The starting design is a 65-residue, three-helix minibinder that lies against a helical surface of a DUF4398 domain-containing protein from Verrucomicrobiaceae. Every structure and effect described here is computed, not measured.

Target sequence: MKQILIIACTFLFVACGPDRARLRTELQSIEAEMVQLRIAAEQQRAQMDQAEFNVFIGSFAAGYGATSGDYELAKDGVGTAVDSSRQYDVSKYSHEQLKQRYDTLATRRTEIVTQLN

Starting binder sequence: DKFDFLKLAVEALEIIEKSKGASPRKKALIQEAISLIEMYDGASPSQRRGIRAALKKLIEKIAAD

Modelled complex:
């Protein structure tokens, strides 16, 4: 009876002690990943901004080429606008996935910080 | 590849500048836009963002004439 109770208490002690060390290790990992996610998301936002401008330029060239009868300018403008629209969508999707991961980690980070109080 | 669109923009702007009826104001706006395009290759990422904003405004003015 007493030996079983002592063993049970020992297991509880061991479980409680490693939990704080594990949480601190997890917190460090989360914070490192959050930094990398922020950098990657900023890069995707920059690519979206560039692609949006390229759509504007392609559309401008396409419209003027069509009006002036310059087939090659119109074709190149349309091609640039279409390609840049696809790049925008790819970068936007990537940005949204990075943001979702970041927000998930931010929630977990808050939970860990609360538990370590 | 990222800068092929700048060549496309210059081609369109030069066609507009040479078109019949382009006003001296329109020609001046076009020359300003071409100057910004020439600065783009040597600019930093943050400078390029500013150049893109200025180019968009200039091209909108040129197209509205």
């Amino acid at each position: 009876m007493k030996q079983i109770l002592i063993i049970a208490c020992t297991f509880l002690f061991v479980a409680c002690g490693p939990d704080r060390a594990r949480l601190r290790t997890e917190l460090q990992s989360i914070e490192a990943e959050m930094v990398q996610l922020r950098i990657a998301a900023e890069q995707q936002r920059a690519q979206m901004d560039q692609a949006e401008f390229n759509v504007f330029i392609g559309s401008f060239a396409a419209g003027y080429g069509a009006t002036s009868g310059d087939y090659e300018l119109a074709k190149d403008g349309v091609g640039t606008a279409v390609d840049s629209s696809r790049q925008y969508d790819v970068s936007k999707y990537s940005h949204e996935q990075l943001k979702q991961r970041y927000d998930t980690l931010a929630t977990r980070r808050t939970e860990i910080v609360t538990q370590l109080n | 590849d990222k800068f092929d669109f700048l060549k496309l923009a210059v081609e369109a702007l030069e066609i507009i500048e040479k078109s019949k009826g382009a006003s001296p104001r329109k020609k001046a706006l076009i020359q300003e836009a071409i100057s910004l395009i020439e600065m783009y290759d040597g600019a930093s990422p943050s400078q390029r963002r500013g150049i893109r904003a200025a180019l968009k405004k200039l091209i909108e003015k040129i197209a509205a004439d």

Binder helix 1 sets Phe5, Leu8, Ala9, Ala12, Leu13, Ile15 and Ile16 against a largely nonpolar strip of the target that includes Phe53, Ile57, Phe60, Ala61, Tyr64 and Leu73. From helix 3, Leu55, Lys56, Ile59 and Glu60 cover target Phe53, Phe56 and Phe60. Binder Tyr40 in helix 2 and Arg52 in helix 3 both hydrogen-bond to target Gln50. Each step is made on, and compared with, the best design so far, called the reference.

With p.Ile59Ser, the modelled complex seems far more loosely bound. Ile59 in helix 3 rests against target Phe56 and Phe60, whereas the serine variant cannot be placed reliably on the target. A small polar side chain probably leaves these rings without a nonpolar partner. The starting design remains the reference.

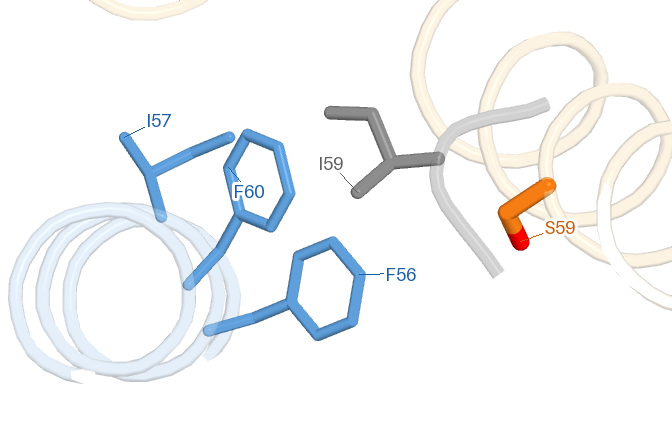
p.Ile59Ser laid onto the earlier design's pose near target Phe56, Ile57 and Phe60, with the old side chain gray, the new one orange and target residues blue. These views use one predicted model apiece and draw its polar contacts as dashes; the discussion ignores those that don't recur across predictions.

The model suggests that p.Ile16Leu + p.Ser19Ala leaves affinity lower than before. Leu16 still meets target Phe60 and Tyr64, but loop residue 19 loses its faint touch on Tyr64. Elsewhere, binder Phe5 parts from target Ile57, and binder Leu8 from target Leu73. Leucine's different branching may shift helix 1, though neither substitution can be blamed alone. Both are discarded.

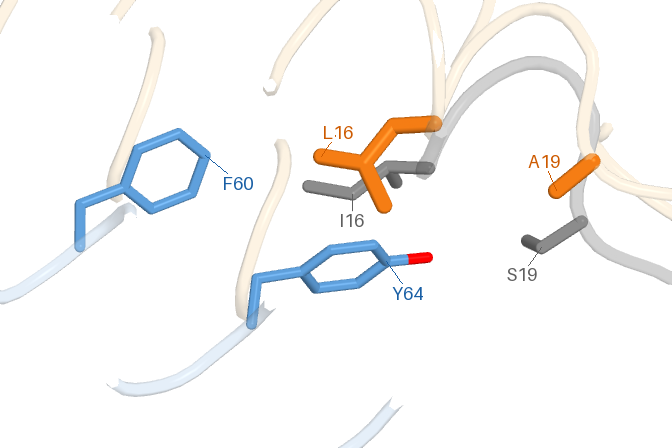
p.Ile16Leu + p.Ser19Ala beside target Phe60 and Tyr64.

The p.Arg52Asn variant shows no predicted gain or loss and is not kept. Asparagine preserves the hydrogen bond to target Gln50 and the contact with Phe53, giving up arginine's additional packing against Gln50. Binder Leu8 also loses target Ala61. Arginine's length and charge appear dispensable when a neutral amide can supply the bond.

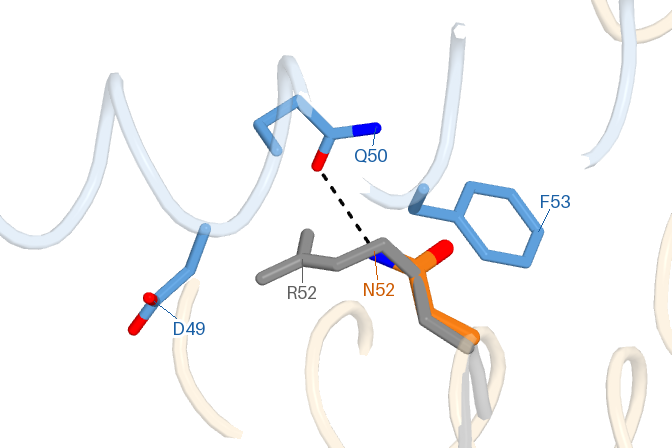
p.Arg52Asn with target Asp49, Gln50 and Phe53.

The binder is next changed by p.Arg52Phe, and severe impairment of binding is predicted. No dependable bound arrangement emerges. A ring might seem a natural neighbour for target Phe53, but it is rigid, bulky and unable to replace the hydrogen bond to target Gln50, which may explain the loss. Arg52 stays.

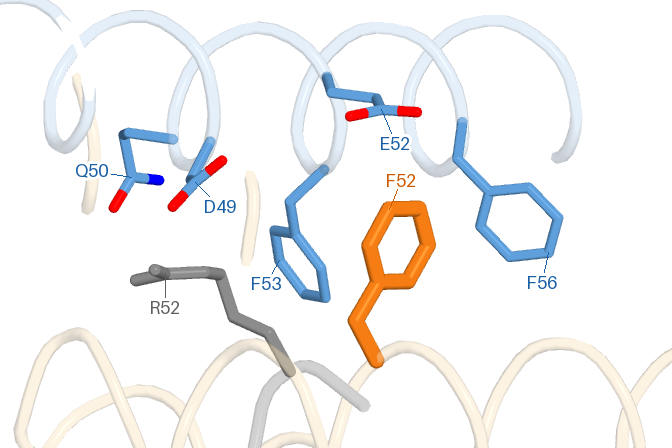
p.Arg52Phe with target Asp49, Gln50, Glu52, Phe53 and Phe56.

The p.Ile16Ser change seems to hurt predicted binding badly. Ile16 in helix 1 spans target Phe60 and Tyr64, and with serine there the model is unsure where the binder sits. As at position 59, the likely cause is the removal of nonpolar bulk from between aromatic side chains. Ile16 is retained.

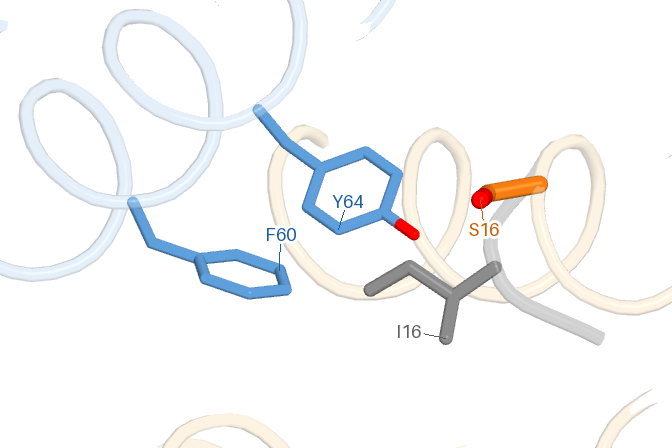
p.Ile16Ser laid onto the earlier design's pose beside target Phe60 and Tyr64.

The model says p.Asp4Tyr strengthens the interface. Asp4, near the start of helix 1, has no lasting partner, while tyrosine lies against target Asp76 and hydrogen-bonds to it. Removing a negative charge near that aspartate may also help. Although binder Leu8 loses its contacts with target Ala61 and Leu73, this variant becomes the reference.

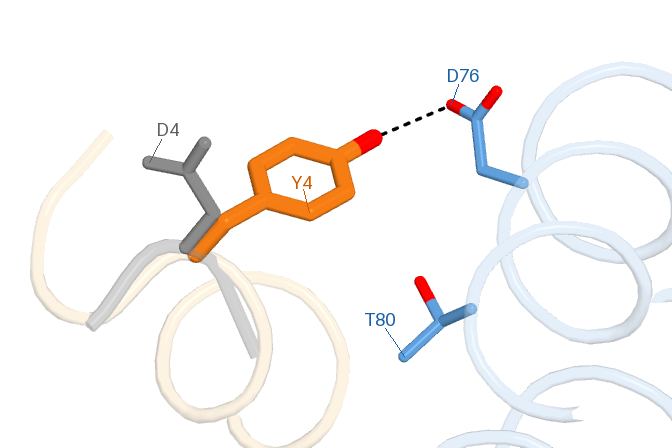
p.Asp4Tyr near target Asp76 and Thr80.

With p.Lys61Leu, the modelled complex seems more loosely bound. Neither lysine nor leucine at this helix 3 position makes a persistent contact with the target, so the contacts do not explain the decline. The substitution is dropped.

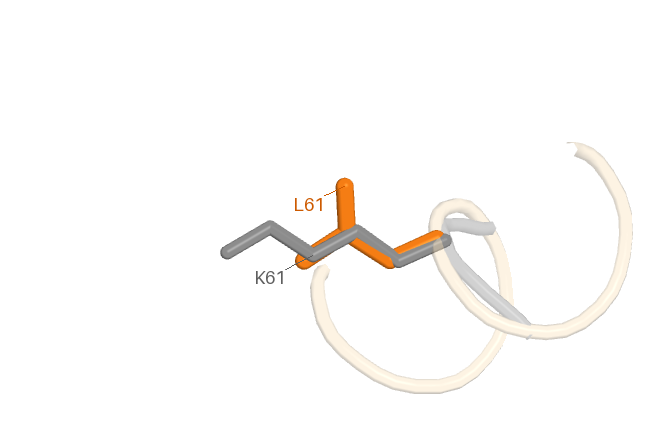
p.Lys61Leu, with no target residue close enough to be drawn.

The model suggests that p.Tyr40Gln + p.Arg52Met leaves affinity far lower than before. Both original residues hydrogen-bond to target Gln50, and the variant has no trustworthy docking position. Methionine lacks arginine's donor groups and glutamine has less reach than tyrosine, so both bonds may be lost. Their separate effects are unknown, and neither is kept.

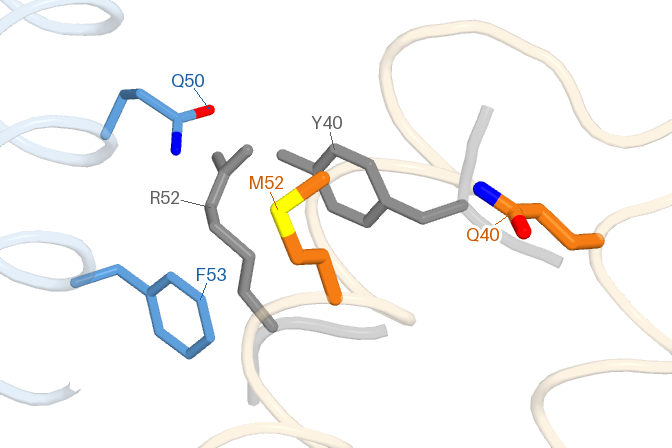
p.Tyr40Gln + p.Arg52Met laid onto the earlier design's pose near target Gln50 and Phe53.

The p.Ala9Leu + p.Arg52Asp variant is predicted to bind much worse and is dropped. Its position on the target is uncertain. Binder Ala9 sits against target Ile57, where leucine may be too large. Aspartate at 52 resembles the tolerated asparagine in size, but is negative and cannot ordinarily donate a hydrogen bond to target Gln50. Either substitution could be responsible.

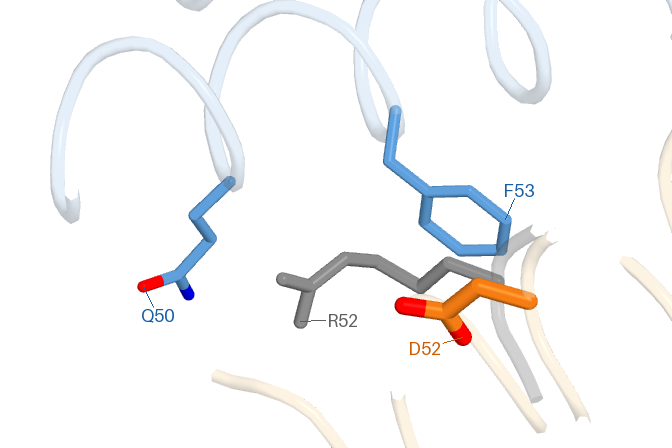
The p.Arg52Asp substitution of this pair, near target Gln50 and Phe53.

The binder is changed by p.Ala12Thr + p.Ile15Lys, and the predicted result is enhanced binding. Thr12 keeps alanine's contacts with target Phe60 and Ala61 and adds Tyr64 and Leu73. Ile15, which in the reference only grazes target Ser68, Asp70 and Leu73, gives way to a lysine that forms a salt bridge with Asp70 in a target loop.

Along the same helix, binder Leu8 regains target Ala61 and binder Glu11 meets target Leu73, while binder Tyr4 no longer lies against target Asp76. Fuller packing and the new charge pair are both plausible contributors, and the credit cannot be divided. This variant, which retains Tyr4, becomes the reference.

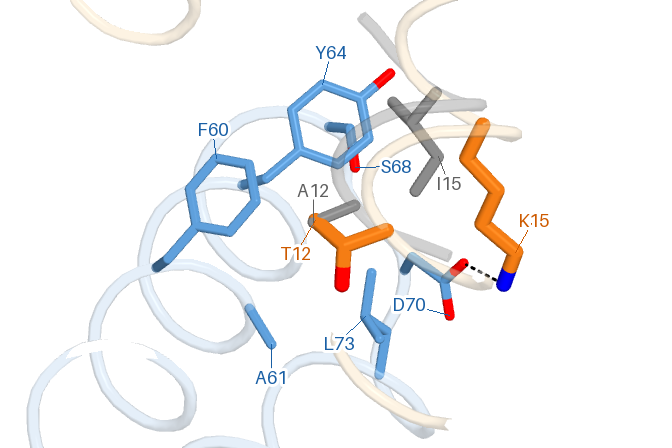
p.Ala12Thr + p.Ile15Lys among target Phe60, Ala61, Tyr64, Ser68, Asp70 and Leu73.

The p.Ser19His change seems to do nothing for predicted binding. Histidine in this binder loop only brushes target Tyr64, as serine does, so the larger side chain apparently finds no extra grip. The reference is unchanged.

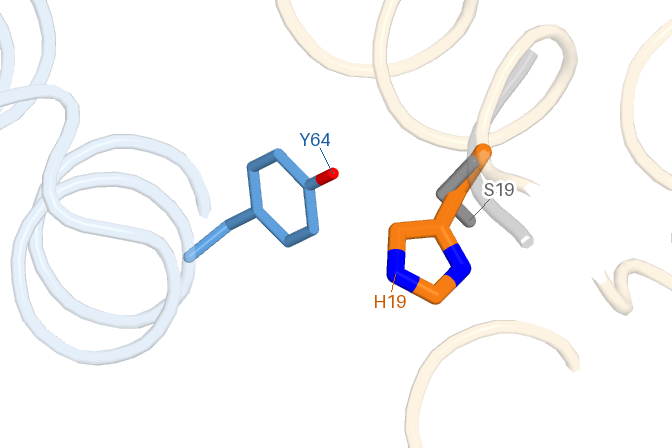
p.Ser19His beside target Tyr64.

The model says p.Ile34Leu + p.Lys61Leu leaves the interface about as strong as before. Position 34 in helix 2 and position 61 in helix 3 engage the target neither before nor after. The earlier penalty for Leu61 does not recur, but both the reference and the accompanying substitution differ, so the reason is unclear. Neither is adopted.

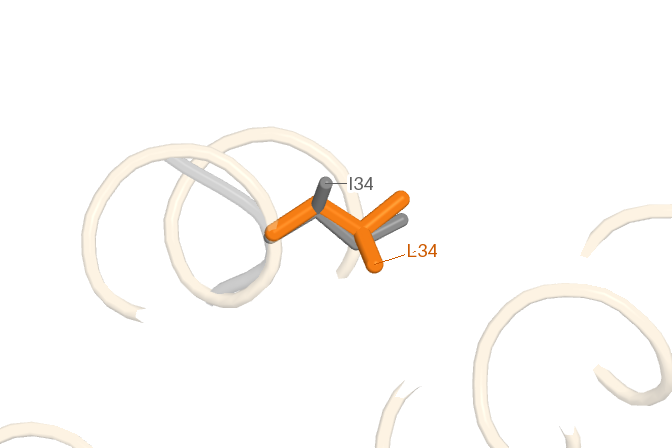
The p.Ile34Leu substitution of this pair, with no target residue close enough to be drawn.

With p.Met39Gln, the modelled complex seems just as tightly bound. Unlike its neighbour Tyr40, this helix 2 residue has no regular partner on the target in either form, which probably explains why a more polar side chain makes little difference. Met39 stays.

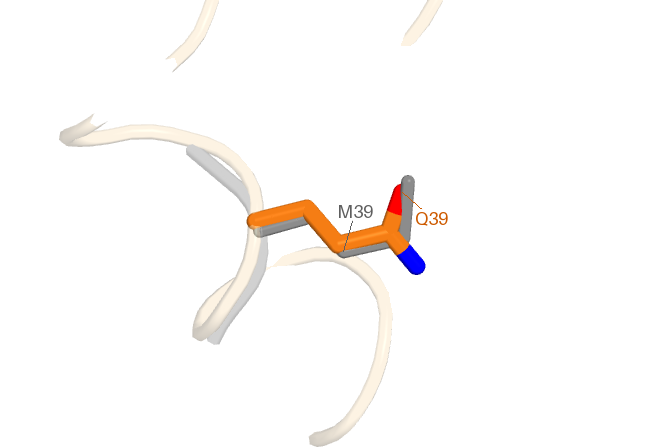
p.Met39Gln, with no target residue near enough to be shown.

The model suggests that p.Arg49Lys leaves affinity where it was. Both side chains at this helix 3 position are positive, and both make only glancing contact with target Asp49. The swap changes little chemically and is not kept.

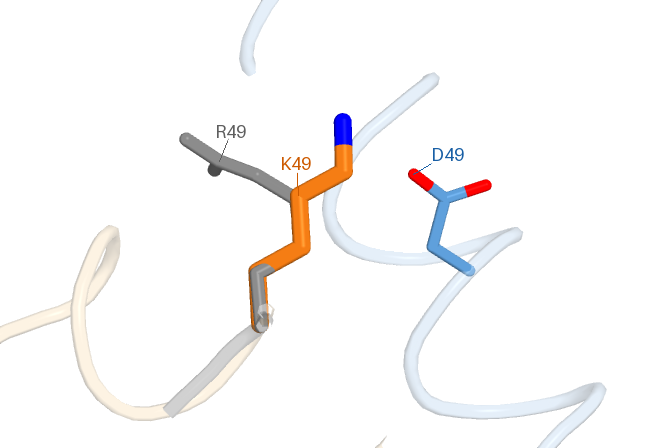
Binder p.Arg49Lys near target Asp49.

The p.Glu11Lys + p.Met39Gln variant brings no predicted gain or loss. Lys11 keeps glutamate's contact with target Leu73 and adds a salt bridge to target Asp76, while binder Lys15 settles more closely against target Asp70. Gln39 again finds no partner. The extra charge pair may be too exposed to water to contribute much, and the reference stands.

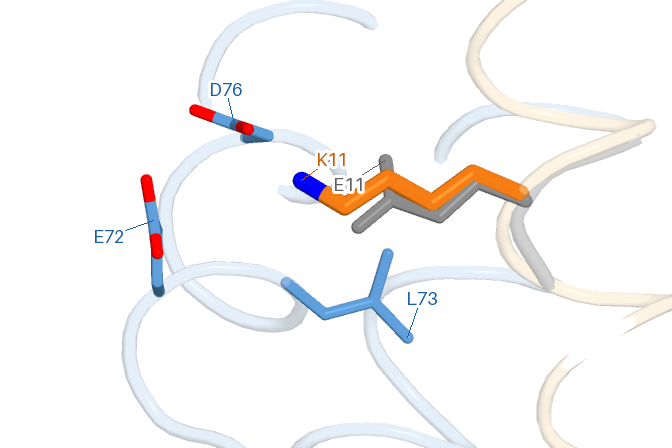
The p.Glu11Lys substitution of this pair, with target Glu72, Leu73 and Asp76.

The binder is changed by p.Ala63Met, with no net effect expected on binding. Alanine near the end of helix 3 has no consistent target contact, whereas methionine reaches target Phe60. That ring is already surrounded by binder Thr12, Leu13, Ile16 and Ile59, so another neighbour may add little. Ala63 is retained.

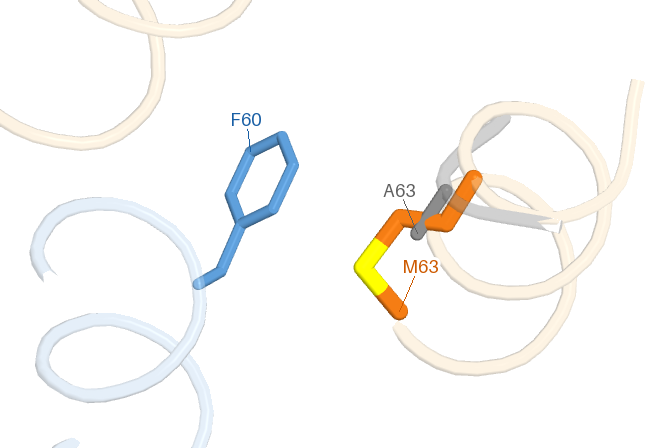
p.Ala63Met beside target Phe60.

The p.Leu8Glu + p.Arg52Ile change seems to hurt predicted binding severely, and the model cannot settle on a bound position. Binder Leu8 contacts target Ala61, Asp76 and Thr80, so glutamate would put a negative charge into a partly nonpolar site beside an aspartate. Isoleucine at 52 cannot hydrogen-bond to target Gln50. Either could account for the result, and both are discarded.

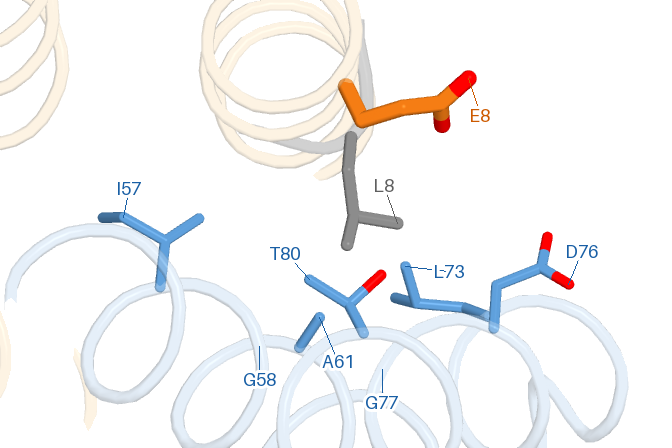
The p.Leu8Glu substitution of this pair, among target Ile57, Gly58, Ala61, Leu73, Asp76, Gly77 and Thr80.

The model says p.Met39Gln + p.Ala63Met leaves the strength of the interface intact. Met63 again reaches target Phe60, and Gln39 remains unengaged. The two substitutions are as neutral together as they are separately, and the reference holds.

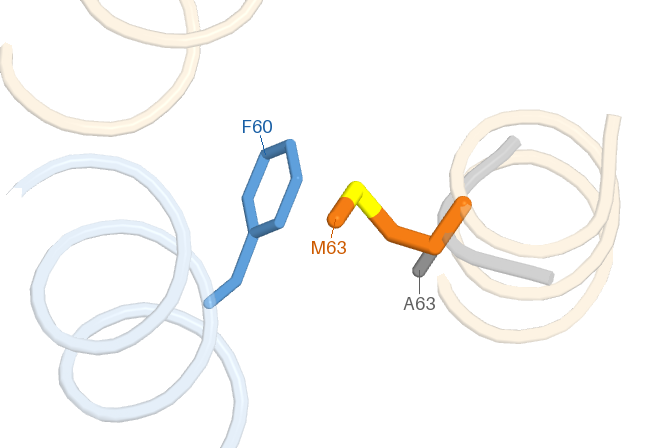
The p.Ala63Met substitution of this pair, next to target Phe60.

With p.Glu60Asn, the modelled complex seems as tightly bound as before. Asparagine at this helix 3 position leans on target Phe56 just as glutamate does, suggesting that the contact does not depend on the negative charge. The substitution is not carried forward.

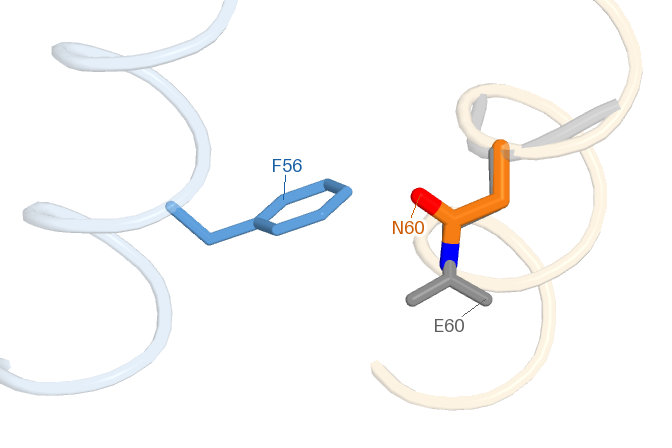
Binder p.Glu60Asn beside target Phe56.

The best design overall carries p.Asp4Tyr + p.Ala12Thr + p.Ile15Lys, all in helix 1. It is predicted to bind far better than the starting design, and its interface is modelled with confidence.

Final binder sequence: DKFYFLKLAVETLEKIEKSKGASPRKKALIQEAISLIEMYDGASPSQRRGIRAALKKLIEKIAAD

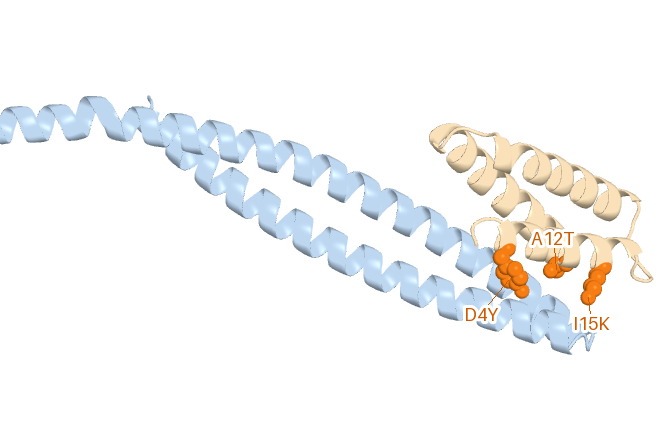
The whole final complex, with the target pale blue, the binder pale orange and the side chains that differ from the start as orange spheres.

The predictions favor a binder that covers the target's aromatic residues with well-fitted nonpolar side chains. Binder Ile16 against target Phe60 and Tyr64, and binder Ile59 against target Phe56 and Phe60, are central, and serine is very costly at either position. Binder Phe5, Leu8, Ala9, Leu13 and Leu55 complete this surface. Leu16, Glu8 and Leu9 warrant caution, although each appears only alongside another substitution.

At target Gln50, the predictions favor hydrogen-bond donors: binder Tyr40, with arginine or asparagine at 52. Phenylalanine at 52 is best avoided, and methionine, aspartate and isoleucine there all occur in pairs that fare very poorly.

Toward the target's acidic edge, the favored combination is binder Thr12 among target Phe60, Ala61, Tyr64 and Leu73, with binder Lys15 paired to target Asp70. Tyrosine is preferred to aspartate at binder position 4, though its contact with target Asp76 does not persist in the final model. Further contacts at the margins, such as those of binder Lys11 or Met63, bring no predicted benefit, so effort is better spent preserving the nonpolar core and the hydrogen bonds to target Gln50.